The target is a TerB family tellurite resistance protein from unclassified Cytophagales.

Target sequence: MEDSIIDLNKVKKSYFNLLAVFKTAGSVDGNYLACIVKWGIQLGVNADDLRELEKTTPSIPTDKAGRIDAIFHLVYMIYLDRVVEDLELEVASVYAEKLGFEKSLVGDLFKSIATMAYDEVTAKDLQREVEDFIKIQSN

Starting antibody Fv, numbered sequentially along each chain: VH: EVQLLESGGGLVQPGGSLRLSCAASGFDLKIYGMNWVRQAPGKGLEWVSSILFLFGFTYYADSLKGRFTISRDNSKNTLYLQMNSLRAEDTAVYYCARSDQLAFDIWGQGTLVTVSS VL: QSVLTQPPSASGTPGQRVTISCTGTSSNIGAFDLVSWYQQLPGTAPKLLIYGNNKRPSGVPNRFSGSKSGTSASLAISGLRSEDFADYYCGTFDKKLSASVFGGGTRLEIK

The predicted pose of the binder on its target:
């Protein structure tokens, strides 16, 4: 239940990096726009956050630990309302591919998460599942 | 002082074009959503278009797609609406509005566009 | 036909409390905590009264309050005053349309 160990500033930075991917890929279609808006609102991204993020450069991580963290933050954003929508998985597949993973990674992760026998899944549970899943798949 | 000031409205014939401007002062428009909302005489508010966040993602009311283009010039702190192929039903007061998390917290006074023969 | 449905009018007397409803769907009011309310005095631009379902911006009196239940939202105005004569609009985002949407507006009369 306690999510005090999640660094929301890092999640907001990953969201900012994700936005840059969709900007460089061309205009955001209306289907994907709703998803991007949903995640920004659920994370509480406001003008103050954007002022701080503007001071940084968006970048897609290329190191193994950074790529895993980005997938974790993506899974975290999708799971915030406990409802996984097909459109969210579609957007996630685009970003996962840019991170150098298979398009199906996030969908397969949520299938694995759905089999977890917890009364309540915490951010730490999600992080461990993402890390373990990616290690198994990469072997 | 935070202000928005629209300009560029006027009388135009059907099929014509018009470009609206909205000068922002007292804040940096690139870190907010910027929006056009219109109101036909005696009618309610109708959202037209938005440009969001640092990266400038744009979106439009379905009925206006292809005819209207929202853009901004961050160096001039100015929002634009290019309106093409204008029709009588486009007659309205056009408001420029700032948003944060999709709530429109600052509005201009509006500029009247009349589309008439 | 507005995506969000409001009564076209409401009325009250000075000092009374009135509520204005805003009915949406699971793709808009039901999807987010993004309901906002706007006051438009005659001949003026709209002004934000409520955002995030129930939050007031600085300078808006606490006699204005908002709430949301399921796919419906309400604006409550207590201690009505003659200066509250205006049109009131609800607004939110619709994820299916990928659009900001407004209600049709409610004209509040003070009798």
């Amino acid at each position: 239940m306690e999510d005090s160990i999640i660094d929301l500033n890092k999640v907001k930075k990953s969201y900012f990096n994700l936005l840059a991917v969709f900007k460089t890929a061309g205009s955001v279609d209306g289907n994907y726009l709703a998803c991007i808006v949903k995640w920004g609102i659920q994370l509480g991204v406001n003008a103050d956050d954007l002022r701080e993020l503007e001071k940084t450069t968006p970048s897609i991580p290329t190191d193994k630990a950074g790529r895993i963290d980005a997938i974790f933050h993506l899974v975290y954003m999708i799971y915030l309302d406990r409802v996984v929508e097909d459109l969210e998985l579609e957007v996630a597949s685009v970003y996962a591919e840019k991170l150098g993973f298979e398009k199906s990674l996030v969908g397969d992760l949520f299938k694995s998460i759905a089999t977890m026998a917890y009364d309540e899944v915490t951010a730490k549970d999600l992080q461990r599942e993402v890390e373990d899943f990616i290690k198994i798949q990469s072997n | 002082e935070v202000q928005l000031l629209e300009s560029g409205g006027g009388l135009v014939q059907p099929g014509g074009s018009l470009r609206l401007s909205c000068a922002a002062s007292g804040f940096d428009l690139k870190i907010y959503g910027m929006n056009w909302v219109r109101q036909a005489p005696g009618k309610g508010l109708e959202w037209v278009s938005s440009i969001l966040f640092l990266f400038g993602f744009t979106y439009y009311a379905d009925s206006l797609k292809g005819r209207f283009t929202i853009s901004r010039d961050n160096s001039k702190n100015t929002l634009y609406l290019q309106m093409n192929s204008l029709r009588a039903e486009d007659t309205a007061v056009y408001y420029c509005a700032r948003s944060d998390q999709l709530a429109f917290d600052i509005w201009g006074q509006g500029t009247l566009v009349t589309v008439s023969s | 036909q507005s995506v969000l449905t409001q009564p076209p009018s409401a009325s009250g007397t000075p000092g009374q409390r009135v509520t204005i409803s805003c009915t949406g769907t699971s793709s808009n009011i039901g999807a987010f905590d993004l309901v906002s309310w706007y006051q438009q005095l005659p001949g003026t631009a709209p002004k934000l009264l409520i955002y995030g379902n129930n939050k007031r911006p600085s300078g808006v009196p606490n006699r204005f309050s908002g709430s949301k239940s399921g796919t419906s939202a309400s604006l409550a105005i207590s201690g009505l005053r003659s200066e509250d004569f205006a049109d009131y609009y609800c607004g939110t985002f619709d994820k299916k349309l990928s659009a900001s949407v407004f209600g049709g507006g409610t004209r509040l009369e003070i009798k």

All structures and binding outcomes here are computed predictions, and none comes from an assay.

## Mutant 1

Heavy L52G/F55L is combined with light F32L. Heavy Phe55 lies against target Phe16, Leu19, Ala20 and Lys23, heavy Leu52 grazes target Leu33 and Val37, and light Phe32 rests on target Lys38.

Predicted binding worsens sharply relative to the starting design, which remains the reference. No reliable pose emerges, but three smaller side chains probably give up too much nonpolar surface.

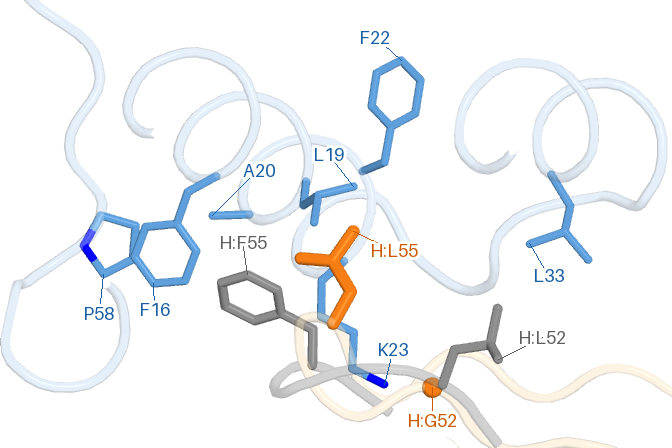
Heavy F55L/L52G is overlaid on the reference pose near target Phe16, Leu19, Lys23 and Leu33, with old side chains gray, new ones orange and target residues blue. In every panel, a dashed line is a polar contact in that particular model; the text follows the consensus of the predictions, so the two can differ.

## Mutant 2

Heavy I31K/F55S and light F32V revisit both phenylalanines and also replace heavy Ile31, which leans on target Arg51.

The modelled grip loosens greatly, with no dependable pose. Serine is a poor stand-in for a ring on a hydrophobic patch, and the new lysine may be repelled by target Arg51.

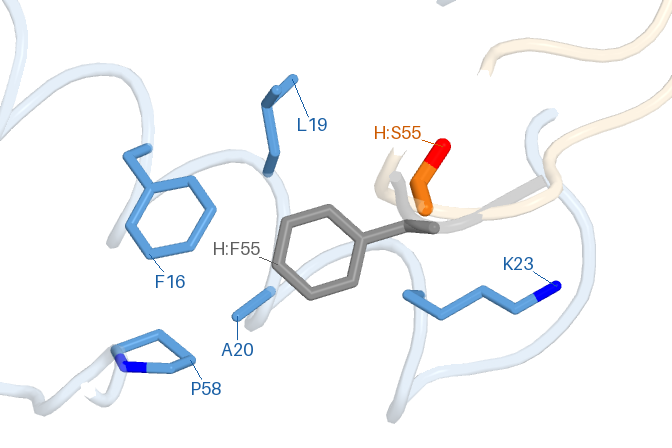
Heavy F55S is overlaid on the reference pose beside target Phe16, Leu19, Ala20 and Lys23.

## Mutant 3

Heavy F57W/Q101I comes with light S98Y. Heavy Phe57 nestles among target Leu19, Phe22, Lys23 and Val28. Heavy Gln101 touches target Ile41 and hydrogen-bonds to the backbone of target Val45, while light Ser98 bonds to that of target Gly30.

Predicted binding is severely impaired, and the pose is uncertain. Isoleucine cannot make glutamine's side-chain hydrogen bonds, and the two larger residues may not fit.

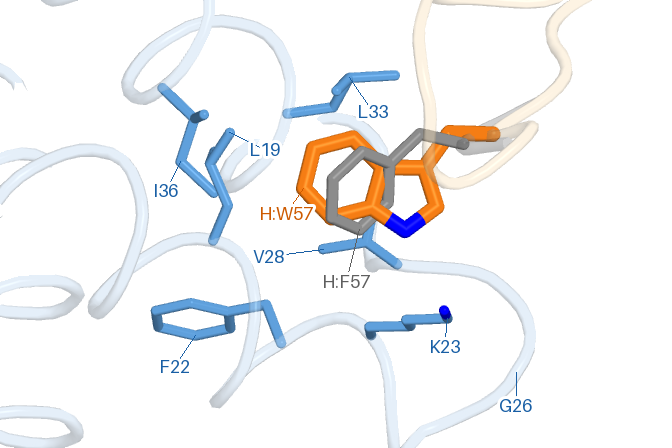
Heavy F57W is shown with target Leu19, Phe22, Lys23 and Val28.

## Mutant 4

Heavy L52Y and light S100W enlarge two residues with little direct role. The leucine only brushes target Leu33 and Val37, and the serine has no persistent target contact.

Computed binding worsens markedly. Without a trustworthy pose I can only guess that one or both rings crowd their neighbours, since sparse contact need not mean spare room.

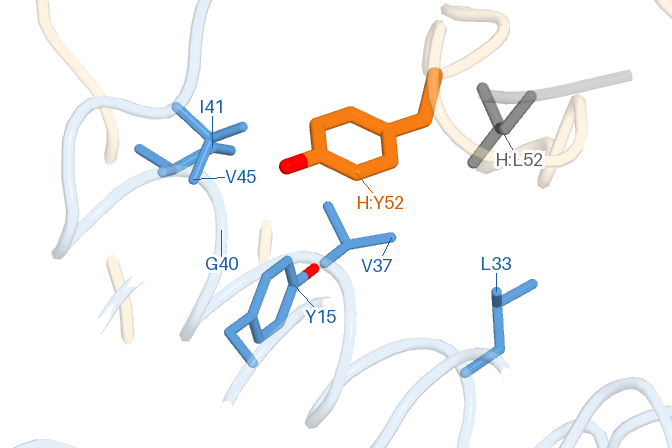
Heavy L52Y appears with target Tyr15, Leu33, Val37 and Ile41.

## Mutant 5

Heavy D28E/L54D alters two neighbours of target Glu54. Heavy Asp28 holds a like charge near it, and heavy Leu54 lies against both it and target Phe16.

The predicted grip loosens. Heavy Glu28 keeps the repulsion, heavy Asp54 finds no lasting partner, and heavy Phe55 loses target Phe16, amid other shifts in packing. Trading a hydrophobic contact for another acid near target Glu54 is a likely cost.

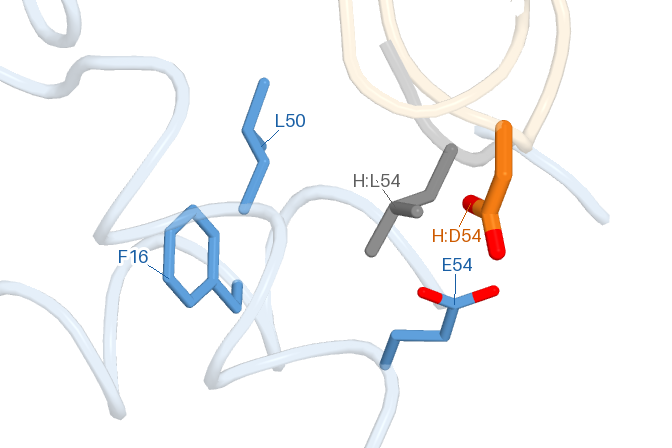
Heavy L54D is drawn with target Phe16, Leu50 and Glu54.

## Mutant 6

Light F32L/F93I swaps two rings for branched aliphatic side chains. Light Phe32 covers target Lys38, and light Phe93 covers target Ala34 and Val37.

Binding is predicted to be badly impaired, and no clear pose results. Both positions remain hydrophobic, which suggests that size or flatness matters for at least one.

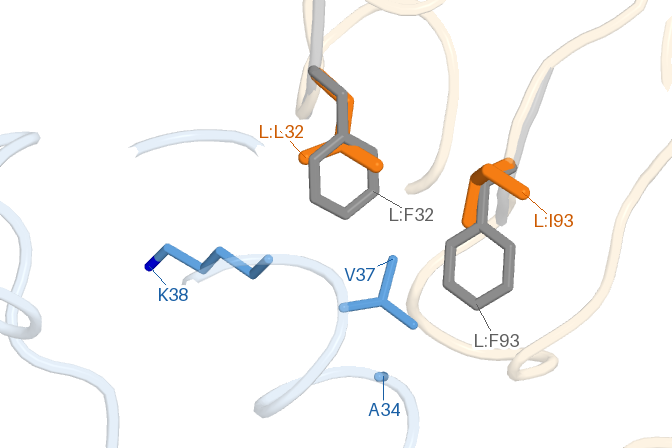
Light F93I/F32L is overlaid on the reference pose beside target Ala34, Val37 and Lys38.

## Mutant 7

Heavy T58A/Y59R changes a threonine that skims target Val28 and a tyrosine seated on target Leu33.

Modelled binding worsens. Heavy Arg59 still reaches target Leu33, heavy Ala58 grazes it, and heavy Phe57 now joins them. The contacts do not explain the loss, though a charge may suit this nonpolar surface less than a ring does.

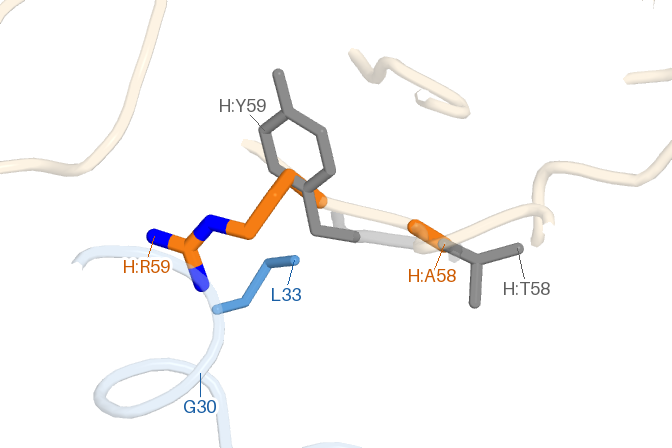
Heavy Y59R/T58A is shown near target Gly30 and Leu33.

## Mutant 8

Heavy Y32D/F55D/F57V removes three aromatics. Heavy Tyr32 touches target Ala47 and hydrogen-bonds to target Arg51, while the phenylalanines share target Leu19 and Lys23.

The computed grip loosens drastically, leaving no credible pose. Lost ring packing and the cost of burying carboxylates could both contribute.

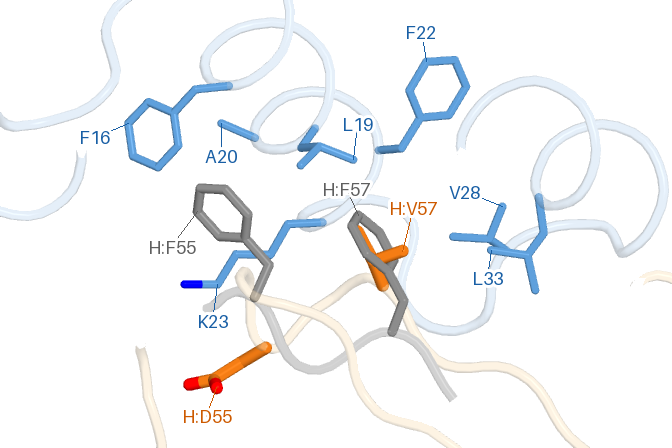
Heavy F57V/F55D appears with target Phe16, Leu19, Phe22, Lys23 and Val28.

## Mutant 9

Heavy F57D/D100L replaces the ring beside target Leu19 and Phe22, along with an aspartate that just reaches target Asn46 and Ala47.

Expected binding is greatly impaired, and the pose is unresolved. Although target Lys23 is nearby, the site around heavy position 57 is largely nonpolar and probably a poor home for an acid.

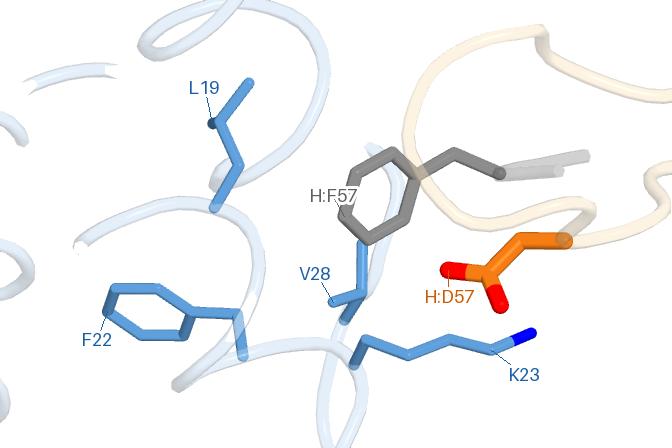
Heavy F57D is drawn with target Leu19, Phe22, Lys23 and Val28.

## Mutant 10

Heavy F57L/D100V puts aliphatic residues at those same sites, the first facing target Phe22 and the second bordering target Asn46.

Predicted binding again worsens steeply, with no settled pose. Heavy position 57 may need phenylalanine's particular shape, but this mutant and the previous one also both lose heavy Asp100, so the causes cannot be separated.

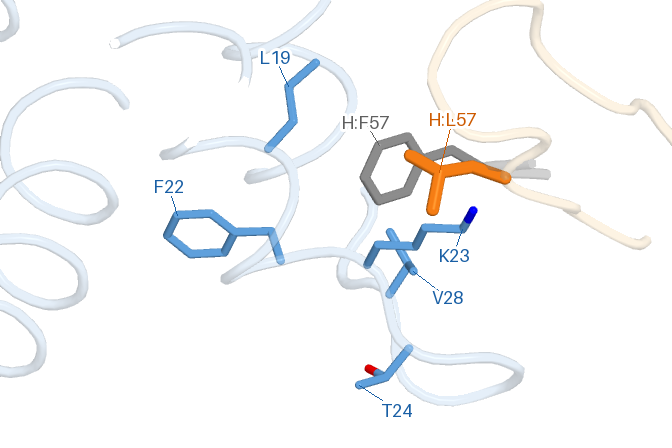
Heavy F57L is shown among target Leu19, Phe22, Lys23 and Val28.

## Mutant 11

Heavy I31L is paired with light K95F. The isoleucine rests on target Arg51, and the lysine forms a salt bridge with target Glu85.

The modelled grip tightens, and this mutant becomes the reference. Heavy Leu31 keeps target Arg51 and adds Leu50, while light Phe95 settles against target Ala34, Val37 and Lys38. The added packing apparently outweighs the lost salt bridge, though neither substitution is tested alone.

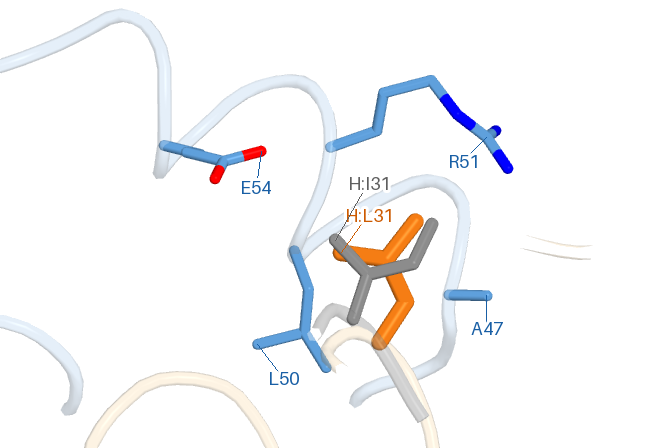
Heavy I31L appears with target Ala47, Leu50, Arg51 and Glu54.

## Mutant 12

Heavy L52I/L102F/A103I is built on the new reference. Heavy Leu52 brushes target Leu33 and Val37, heavy Leu102 sits on target Val37 and Ile41, and heavy Ala103 has no stable target contact.

Predicted binding is improved, and all three substitutions pass into the reference. Heavy Phe102 keeps the same partners, heavy Ile52 grazes target Val37, and heavy Ile103 stays out of steady contact. Elsewhere, heavy Phe53 gains target Leu19, and heavy Asp100 meets target Asn46 and hydrogen-bonds to the backbone of target Ala47. Together the substitutions may seat the loops more snugly.

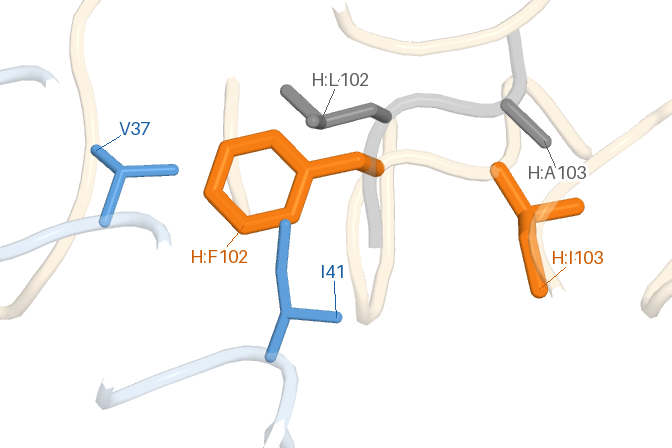
Heavy L102F/A103I is drawn with target Val37 and Ile41.

## Mutant 13

Heavy F55W accompanies light F32R. In this reference, heavy Phe55 touches target Phe16, Leu19, Ala20, Lys23 and Pro58, and light Phe32 spans target Lys38 and Ile41.

Computed binding worsens greatly, so the reference stands. Heavy Trp55 keeps the same neighbours. Light Arg32 gains a hydrogen bond to target Gln42 and a salt bridge to target Asp81, but brings positive charge close to target Lys38. Light positions 32 and 93 both lose target Ile41, and heavy Gln101 loses a hydrogen bond to the backbone of target Gly40. The new polar contacts seem not to repay these costs, and tryptophan may also fit less well.

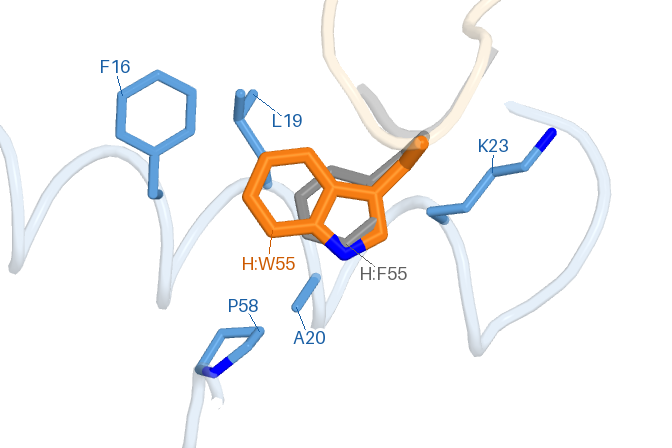
Heavy F55W is shown with target Phe16, Leu19, Ala20, Lys23 and Pro58.

## Mutant 14

Heavy Y59G/D100I comes with light F95Y. Heavy Tyr59 covers target Leu33, and heavy Asp100 engages target Asn46 and Ala47. Light Phe95 by now only skims target Ala34 and Glu85.

The predicted grip loosens sharply, and nothing is carried forward. Light Tyr95 contacts target Lys38 and hydrogen-bonds to target Glu85, but heavy Gly59 scarcely reaches target Leu33 and heavy Ile100 holds no steady contact. Heavy Leu54 and Gln101 also lose some packing. The heavy-chain losses probably dominate.

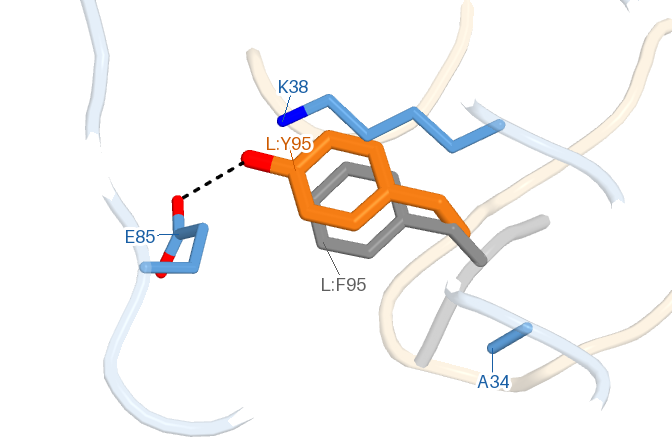
Light F95Y appears with target Ala34, Lys38 and Glu85.

## The resulting design

The best design is mutant 12, carrying heavy I31L/L52I/L102F/A103I and light K95F. Its interface is confidently modelled, and it is predicted to bind far better than the start.

Final sequence: VH: EVQLLESGGGLVQPGGSLRLSCAASGFDLKLYGMNWVRQAPGKGLEWVSSIIFLFGFTYYADSLKGRFTISRDNSKNTLYLQMNSLRAEDTAVYYCARSDQFIFDIWGQGTLVTVSS VL: QSVLTQPPSASGTPGQRVTISCTGTSSNIGAFDLVSWYQQLPGTAPKLLIYGNNKRPSGVPNRFSGSKSGTSASLAISGLRSEDFADYYCGTFDFKLSASVFGGGTRLEIK

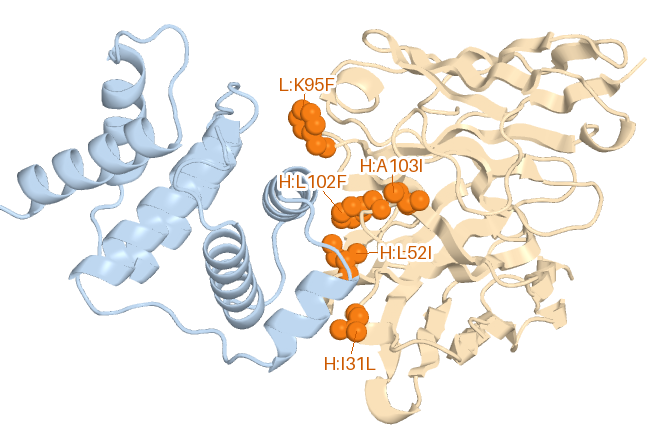
The whole final complex shows the target in pale blue, the binder in pale orange and the substituted side chains as orange spheres.

## What this target wants

The predictions favor phenylalanines at heavy 55 and 57 over the patch around target Leu19 and Lys23, supported by heavy Phe53, Leu54 and Tyr59. They favor a second aromatic group, heavy Phe102 with light Phe32 and Phe93, along target Val37, Lys38 and Ile41. Leucine at heavy 31 suits target Leu50 and Arg51. Heavy Asp100, heavy Gln101 and light Ser98 look best kept polar for their hydrogen bonds to the target backbone, and heavy Lys30 supplies a salt bridge to target Glu54.

Because substitutions always come in groups, each preference is an inference. Still, every mutant that alters heavy Phe55, heavy Phe57 or light Phe32 is predicted to bind far worse. The predictions favor modest hydrophobic changes around those rings, while avoiding charges on the nonpolar patches, further acid near target Glu54 and positive charge beside target Lys38.